Q: The target is a transcriptional regulator from Actinomycetes, or possibly one domain of it: MAGKLLYRDIVPYETPSSLSALHGPASGVLELPITVHWGPSRRFDLSDTGQRRMAYRALVREGTPEVQEALLNETLLRAEWAELILPERCRALWEERFPELAA

The starting minibinder is: SEEEDELEFLRYAVRYLLRFGLARGSPRDRREVYRIVRRYGGEGDPRRRARRMLEALMRLLRRARLDRDPEVRDFLERVERTLRRYQ

Predicted complex (target, then binder):
């Protein structure tokens, strides 16, 4: 049995219940839980494009629905989605669930 | 690629071990989870970082006897089997 087949039996990514459930802050400093980001700095300035995209990438890839809904902002996510560098399977799952992100 | 698949698996495994330690562990176990993240989370190489954290978290869960829970035990066994395939 190939290792890639075993990996595909695992569902590594989760999505929020809906995009409208995303009520995270639109500005300021966002602190990520250790379940989402393991680096020494877990505070991200949302006004800085690089930091914002880093935080959003981590929340999309690693977050539970509850964490995603608490920390992602719907307007920011829709505006930034095309620019987030995500694993192909992660992007496909989210776009399958929320086709409006692919638009 | 095989490297990207391995890294995604390592991150997945670490994520669930963190969740198990934080949700099922004692206050002492939870403090140890945070200490492991602090100790290894600054490693610059993403694959080495994830592997070191994975190994430390697996040791913690066993020492804390959290692997007495069948869900945790089955997950640890699955991780060990999968890791052998990437060697």
């Amino acid at each position: 049995m190939a290792g890639k087949l075993l990996y595909r039996d695992i569902v590594p990514y989760e999505t929020p219940s809906s995009l409208s459930a995303l009520h995270g802050p639109a500005s300021g400093v966002l602190e990520l839980p250790i379940t989402v980001h393991w680096g020494p700095s877990r505070r991200f300035d949302l006004s800085d494009t690089g930091q914002r995209r880093m935080a959003y990438r981590a929340l999309v890839r690693e977050g539970t629905p509850e964490v995603q809904e608490a920390l992602l902002n719907e307007t920011l996510l829709r505006a930034e989605w095309a620019e987030l560098i995500l694993p192909e399977r992660c992007r496909a799952l989210w776009e399958e669930r929320f086709p409006e992100l692919a638009a | 690629s095989e490297e990207e698949d391995e890294l995604e698996f390592l991150r997945y495994a670490v994520r669930y071990l963190l969740r198990f330690g934080l949700a099922r562990g004692s206050p002492r176990d939870r403090r140890e989870v945070y200490r492991i993240v602090r100790r290894y989370g600054g490693e610059g190489d993403p694959r080495r970082r994830a592997r070191r954290m994975l190994e430390a978290l697996m040791r913690l869960l066993r020492r804390a006897r959290l692997d007495r829970d069948p869900e945790v035990r089955d997950f640890l066994e699955r991780v060990e089997r999968t890791l052998r395939r990437y060697q």

All structures here are computed, and every verdict on binding comes from them rather than from measurement.

The first candidate is E8K. The binder's Glu8, in helix 1, lies against the target's Tyr7 and hydrogen-bonds to its Tyr13. Is this a poorer predicted binder than the start?

A: Yes, a poorer one. Lys8 only grazes target Val11, and the binder also loses Arg15's hydrogen bond to the backbone of target Pro12. Lysine probably fails because it cannot accept a hydrogen bond as glutamate does.

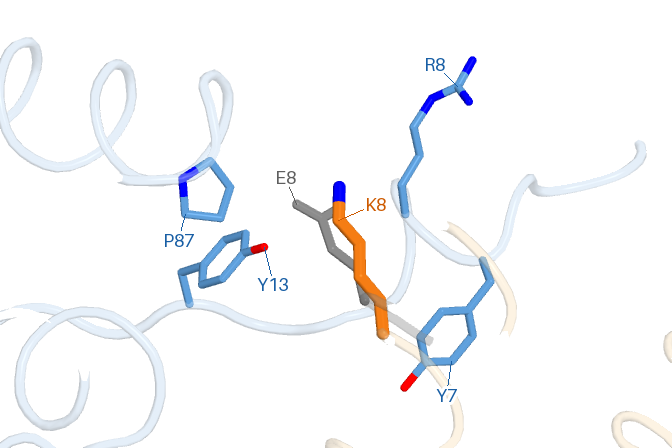
E8K near target Tyr7, Arg8, Tyr13 and Pro87, with the old side chain gray, the new one orange and target residues blue. Each close-up shows one of several predicted models, with close polar atoms joined by dashes; the discussion ignores those that don't recur across predictions.

Q: Next is Y12K+R49Y. Binder Tyr12, in helix 1, rests on target Ile10 and Pro12, while Arg49, in helix 3, brushes target Trp38. Is the predicted effect enhancing, neutral or detrimental?

A: Detrimental. Lys12 shifts to target Val11 and Tyr13, hydrogen-bonding to the Val11 backbone, and Tyr49 finds no lasting partner. Losing the ring against the proline may matter, but either substitution could be responsible.

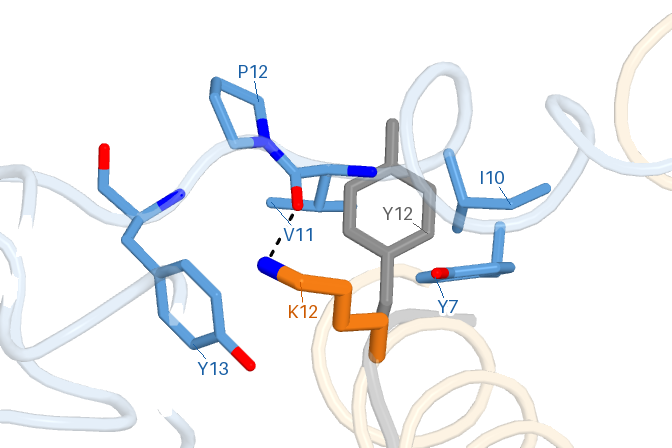
Y12K beside target Ile10, Val11, Pro12 and Tyr13.

Q: Binder Arg19, in helix 1, forms a salt bridge with target Glu14 and a hydrogen bond to the backbone of Glu62. Could R19Y boost predicted binding?

A: No, it likely reduces binding sharply. Tyr19 cannot be placed reliably, so its contacts are unknown, though a neutral ring could not replace the salt bridge.

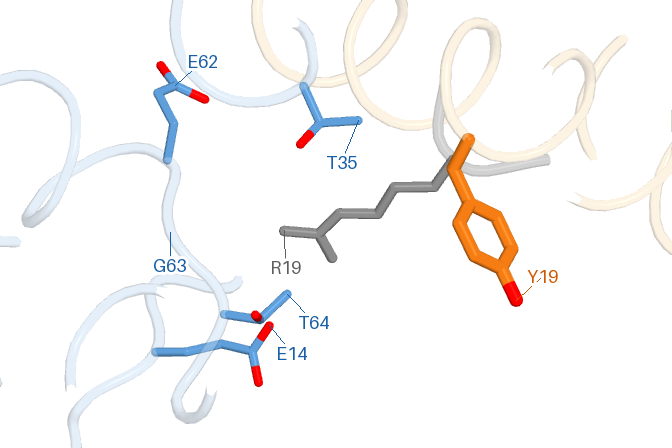
R19Y with target Glu14, Thr35 and Glu62.

Q: Binder Gly41 sits in a loop, lightly touching target Trp38, Gly39 and Pro40. Tell me whether G41A gains or loses predicted affinity.

A: It gains, and becomes the best design so far. Ala41 makes the same faint contacts, while binder Arg11 now meets target Glu62. The methyl group may steady the loop, since alanine is less flexible than glycine.

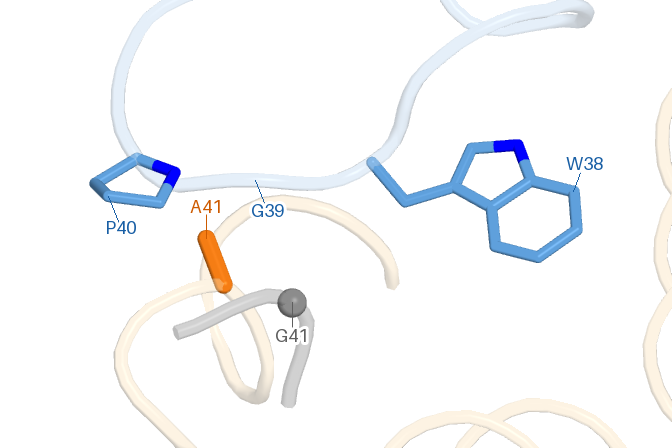
G41A facing target Trp38, Gly39 and Pro40.

Q: Binder Arg49 now skims those same three target residues. Is R49K expected to bind more poorly than the best design so far?

A: No, better, and it is carried forward. Lys49 hydrogen-bonds to the backbone of target Trp38. Its compact amine probably suits that carbonyl better than arginine's broad tip does.

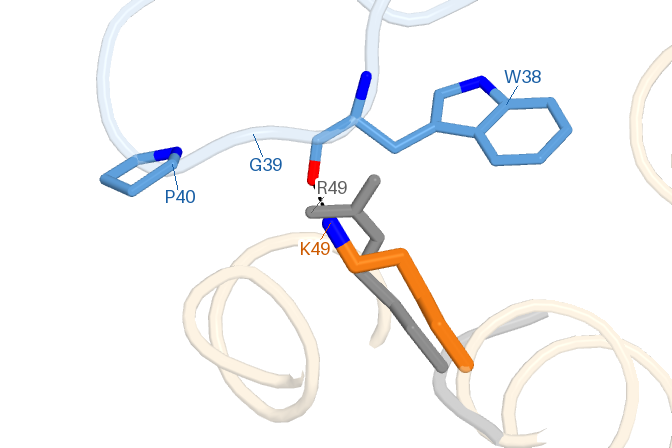
R49K near target Trp38, Gly39 and Pro40.

Q: R19Y comes up on this updated design, where binder Arg19 touches target Thr35 as well as bonding to Glu14 and Glu62. How would you classify its predicted effect?

A: Strongly detrimental. Tyr19 just brushes Thr35, and both polar links are gone. Binder Arg11 gains a salt bridge to target Glu62, which apparently cannot compensate.

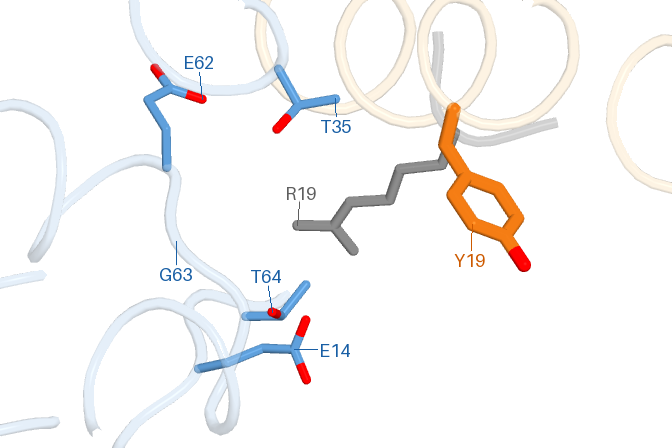
R19Y among target Glu14, Thr35, Glu62 and Thr64.

Q: The binder's Ala41 now rests against target Gly39. Could A41L strengthen binding in the prediction?

A: No, it likely weakens it greatly. Leu41 reaches target Trp38 as well as Gly39, but binder Lys49 loses its hydrogen bond to the Trp38 backbone. The extra bulk probably disturbs a close fit against this target loop.

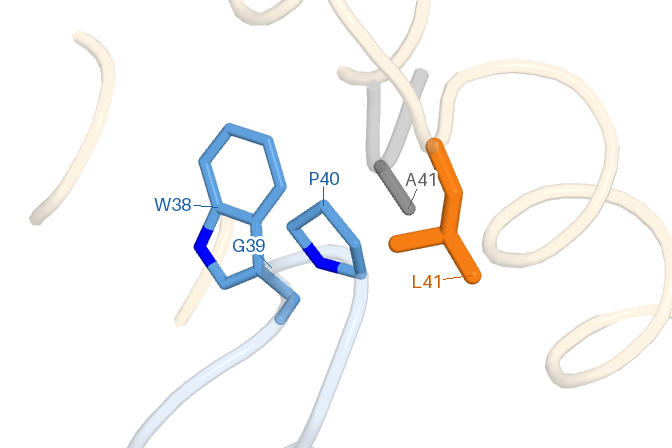
A41L next to target Trp38, Gly39 and Pro40.

Q: Binder Val33, in helix 2, makes only glancing contact with target Ile34. Does V33I gain or lose computed affinity?

A: It gains, and is kept. Ile33 touches Ile34 just as lightly, and binder Arg19 adds a contact with target Thr64. The local contacts do not explain the improvement.

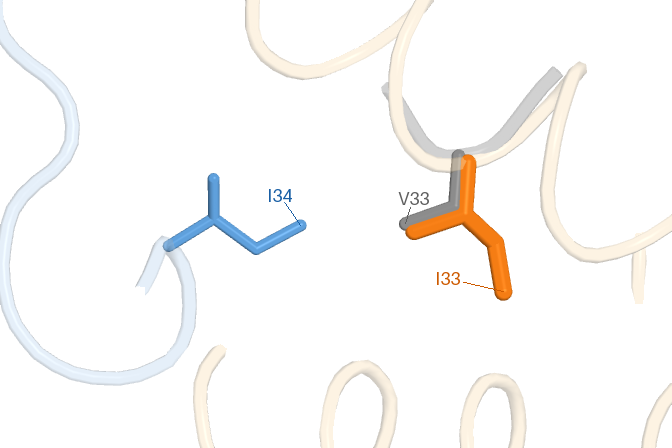
V33I opposite target Ile34.

Q: A41V puts a branched side chain where binder Ala41 meets target Gly39. Is it a poorer predicted binder than the best design so far?

A: Yes, much poorer. Val41 contacts target Gly39 and Pro40, and binder Glu8 ends up near the like-charged target Glu62. Even valine may be large enough to shift the binder unfavorably.

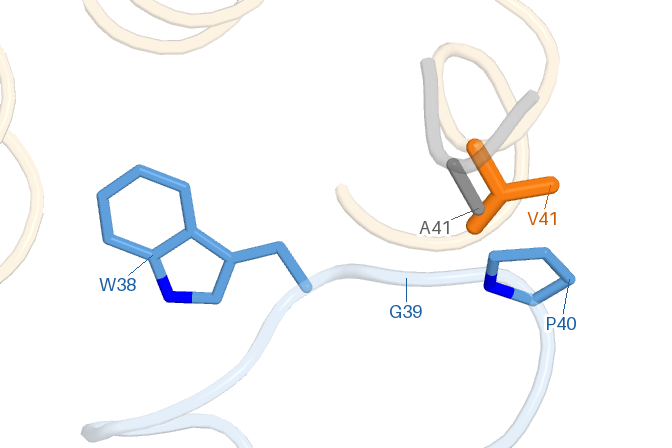
A41V alongside target Trp38, Gly39 and Pro40.

Q: And A41K, replacing that same alanine against target Gly39 with a long, charged chain: is it predicted to be enhancing, neutral or detrimental?

A: Heavily detrimental. Lys41 touches target Pro40 instead, and binder Arg15 loses its hydrogen bond to the target's Pro12 backbone. With leucine and valine also faring badly, size looks like the shared problem.

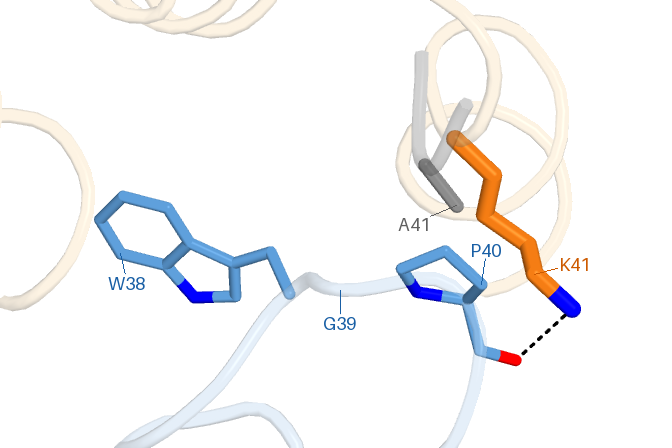
A41K by target Trp38, Gly39 and Pro40.

Q: In M53I+Y86F, binder Met53 in helix 3 starts against target Trp38, and Tyr86 in helix 4 against target Tyr7. Could the pair boost modelled binding?

A: Yes, it likely does, and both substitutions are kept. Ile53 stays against Trp38, while Phe86 has no consistent target contact. Binder Arg11 gains a salt bridge with target Glu62, though Leu22 leaves target Ile34. The stiffer isoleucine may support the tryptophan well, but neither substitution can be credited alone.

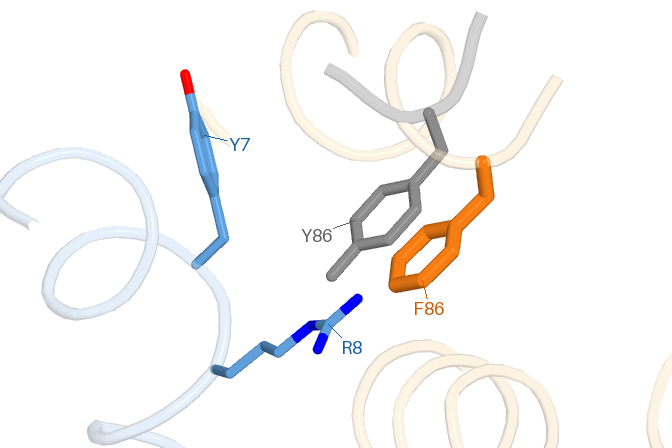
Y86F near target Tyr7 and Arg8.

Q: Binder Tyr12 now covers target Val11 and Pro12. Tell me whether Y12L gains or loses predicted affinity.

A: It loses. Leu12 touches target Tyr13 instead. Binder Arg15 picks up hydrogen bonds to the target backbone, but Arg11 loses its salt bridge to target Glu62. Like lysine earlier, leucine gives up Pro12, suggesting that a flat aromatic ring suits the proline better.

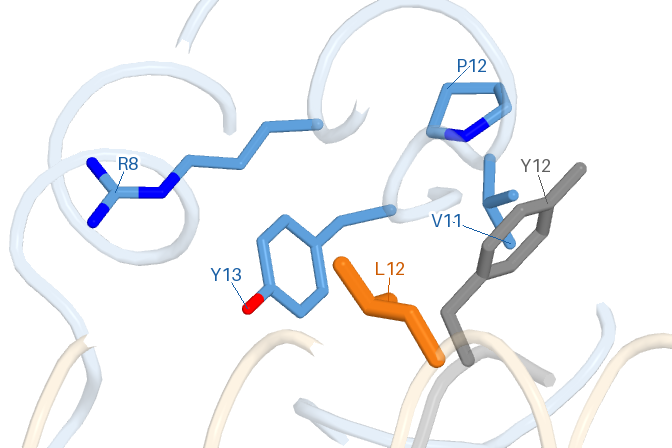
Y12L with target Val11, Pro12 and Tyr13.

Q: D5N+E8Q neutralizes two acids in helix 1. Binder Asp5 forms a salt bridge with target Arg8, and binder Glu8 hydrogen-bonds to target Tyr13 and touches Pro87. Is this candidate expected to bind more poorly than the best design so far?

A: Yes, more poorly. Gln8 keeps the hydrogen bond and the Pro87 contact, but Asn5 no longer holds on to the target. The lost salt bridge is a plausible cause, although the two substitutions are not separated.

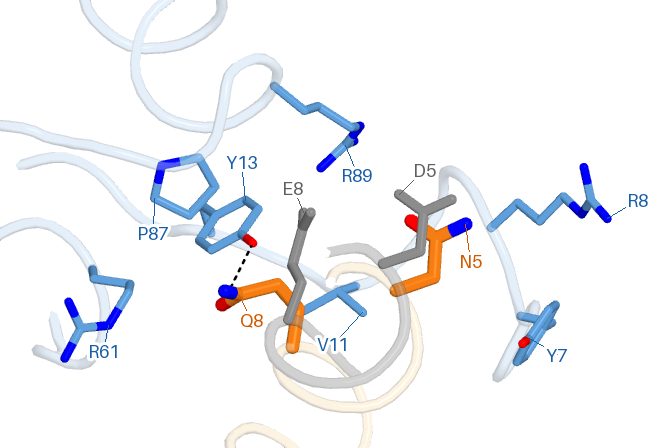
D5N+E8Q around target Arg8, Tyr13 and Pro87.

Q: Binder Arg15, in helix 1, hydrogen-bonds to the backbone of target Pro12 and forms a salt bridge with Glu62. Classify the predicted effect of R15H.

A: Severely detrimental. His15 bonds to the backbone of target Thr35 instead, and binder Arg11 and Arg19 also lose their polar links to Glu62. Histidine, shorter and mostly uncharged, probably cannot span the two sites, and the surrounding network loosens.

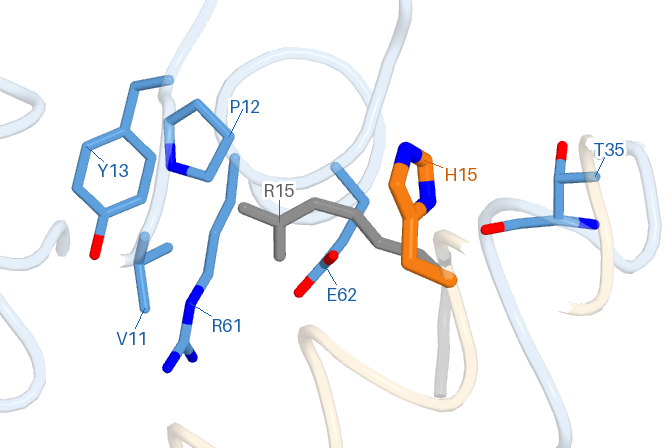
R15H amid target Pro12, Thr35 and Glu62.

Q: Binder Val37, in helix 2, nestles against target Ile34 and Trp38. Could V37W raise the computed affinity?

A: No, it likely lowers it by a wide margin. Trp37 keeps both contacts and adds target Arg42, but binder Glu8 loses its hydrogen bond to target Tyr13, and Arg11 loses contacts with target Arg61 and Glu62. The large ring seems to push helix 1 out of position.

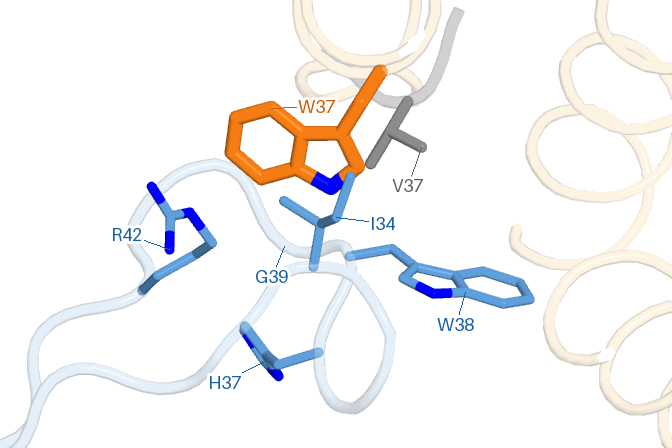
V37W against target Ile34, Trp38 and Arg42.

Q: Next is E2D+E8A. Binder Glu2, at the start of helix 1, has no regular partner, while Glu8 engages target Tyr13 and Pro87. Is predicted affinity gained or lost?

A: Lost. Asp2 forms a salt bridge with target Lys4, but Ala8 merely grazes target Val11, and binder Arg11 parts from target Glu62. As with E8K, the missing Tyr13 hydrogen bond may be the cost, though the paired substitution leaves that uncertain.

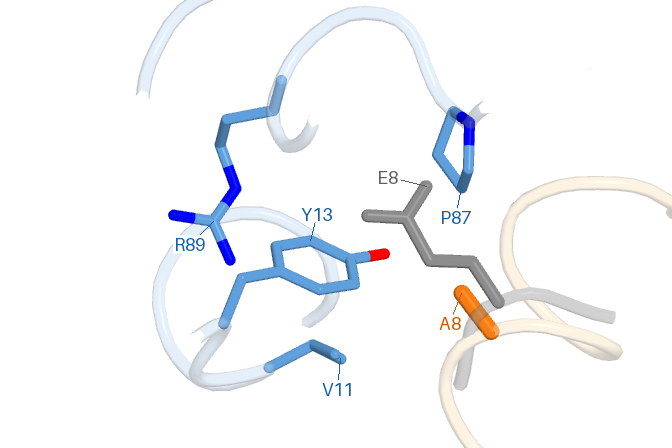
E8A near target Val11, Tyr13 and Pro87.

Q: A41L returns, now with Ile33, Ile53 and Phe86 in the binder and Ala41 still against target Gly39. Is it a poorer predicted binder than the best design so far?

A: Yes, far poorer. Leu41 keeps the Gly39 contact, but binder Arg11 loses its salt bridge to target Glu62, and Arg15 its bond to the target's Pro12 backbone. Crowding at this loop again appears to unsettle distant contacts.

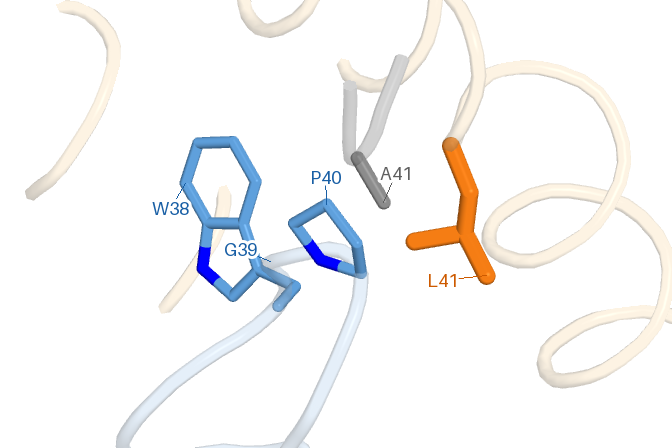
A41L close to target Trp38, Gly39 and Pro40.

Q: In R19L+R85Y, binder Arg19 starts bonded to target Glu14 and Glu62 and touching Thr35 and Thr64, while Arg85, in helix 4, lies along target Tyr7. Enhancing, neutral or detrimental in the prediction?

A: Strongly detrimental. Tyr85 still meets Tyr7, but Leu19 retains only Thr35. Losing arginine's polar links would fit both R19Y results, although R85Y may contribute.

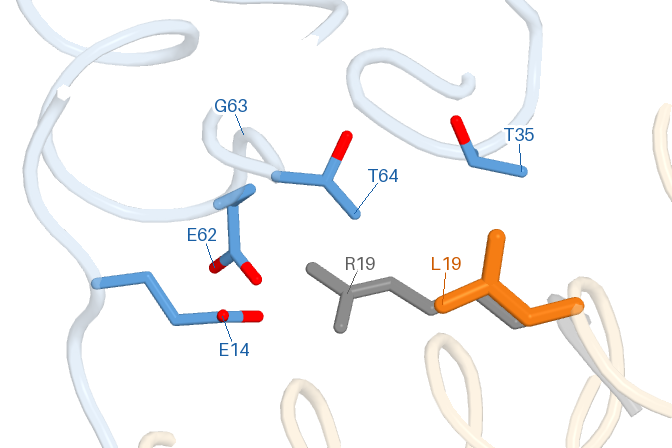
R19L with target Glu14, Thr35, Glu62 and Thr64.

Q: Which design is best overall?

A: The one carrying V33I+G41A+R49K+M53I+Y86F, which has a confidently modelled interface and is predicted to bind far better than the start: SEEEDELEFLRYAVRYLLRFGLARGSPRDRREIYRIVRRYAGEGDPRRKARRILEALMRLLRRARLDRDPEVRDFLERVERTLRRFQ

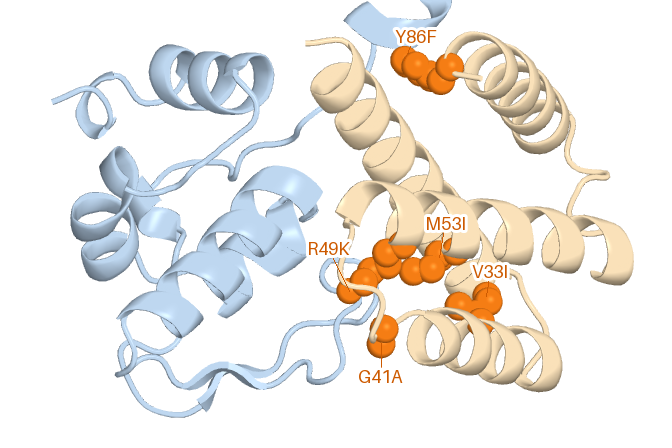
The final complex, with the target pale blue, the binder pale orange and side chains that differ from the start as orange spheres.

Q: What does this target want from a binder?

A: The predictions favor long, positively charged side chains on helix 1. Binder Arg15 and Arg19 pair with target Glu62 and Glu14, respectively, while also bonding to the target backbone, and Arg11 adds another salt bridge to Glu62. Earlier in that helix, they favor acidic Asp5 facing target Arg8, a hydrogen-bond acceptor such as Glu8 for target Tyr13, and aromatic Tyr12 over target Pro12.

Target Trp38 is best served by modest hydrophobic side chains, here binder Val14, Leu18, Val37 and Ile53, with Lys49 bonding to its backbone. Binder Tyr34 and Val37 cover target Ile34, and isoleucine is preferred to valine at nearby binder position 33. At binder position 41, alanine fares best of the residues tried.

The predictions argue against anything larger than alanine at 41, tryptophan at 37, and replacing Arg15 or Arg19. Conservative substitutions that preserve the polar network are favored over added bulk, even when that bulk makes new contacts.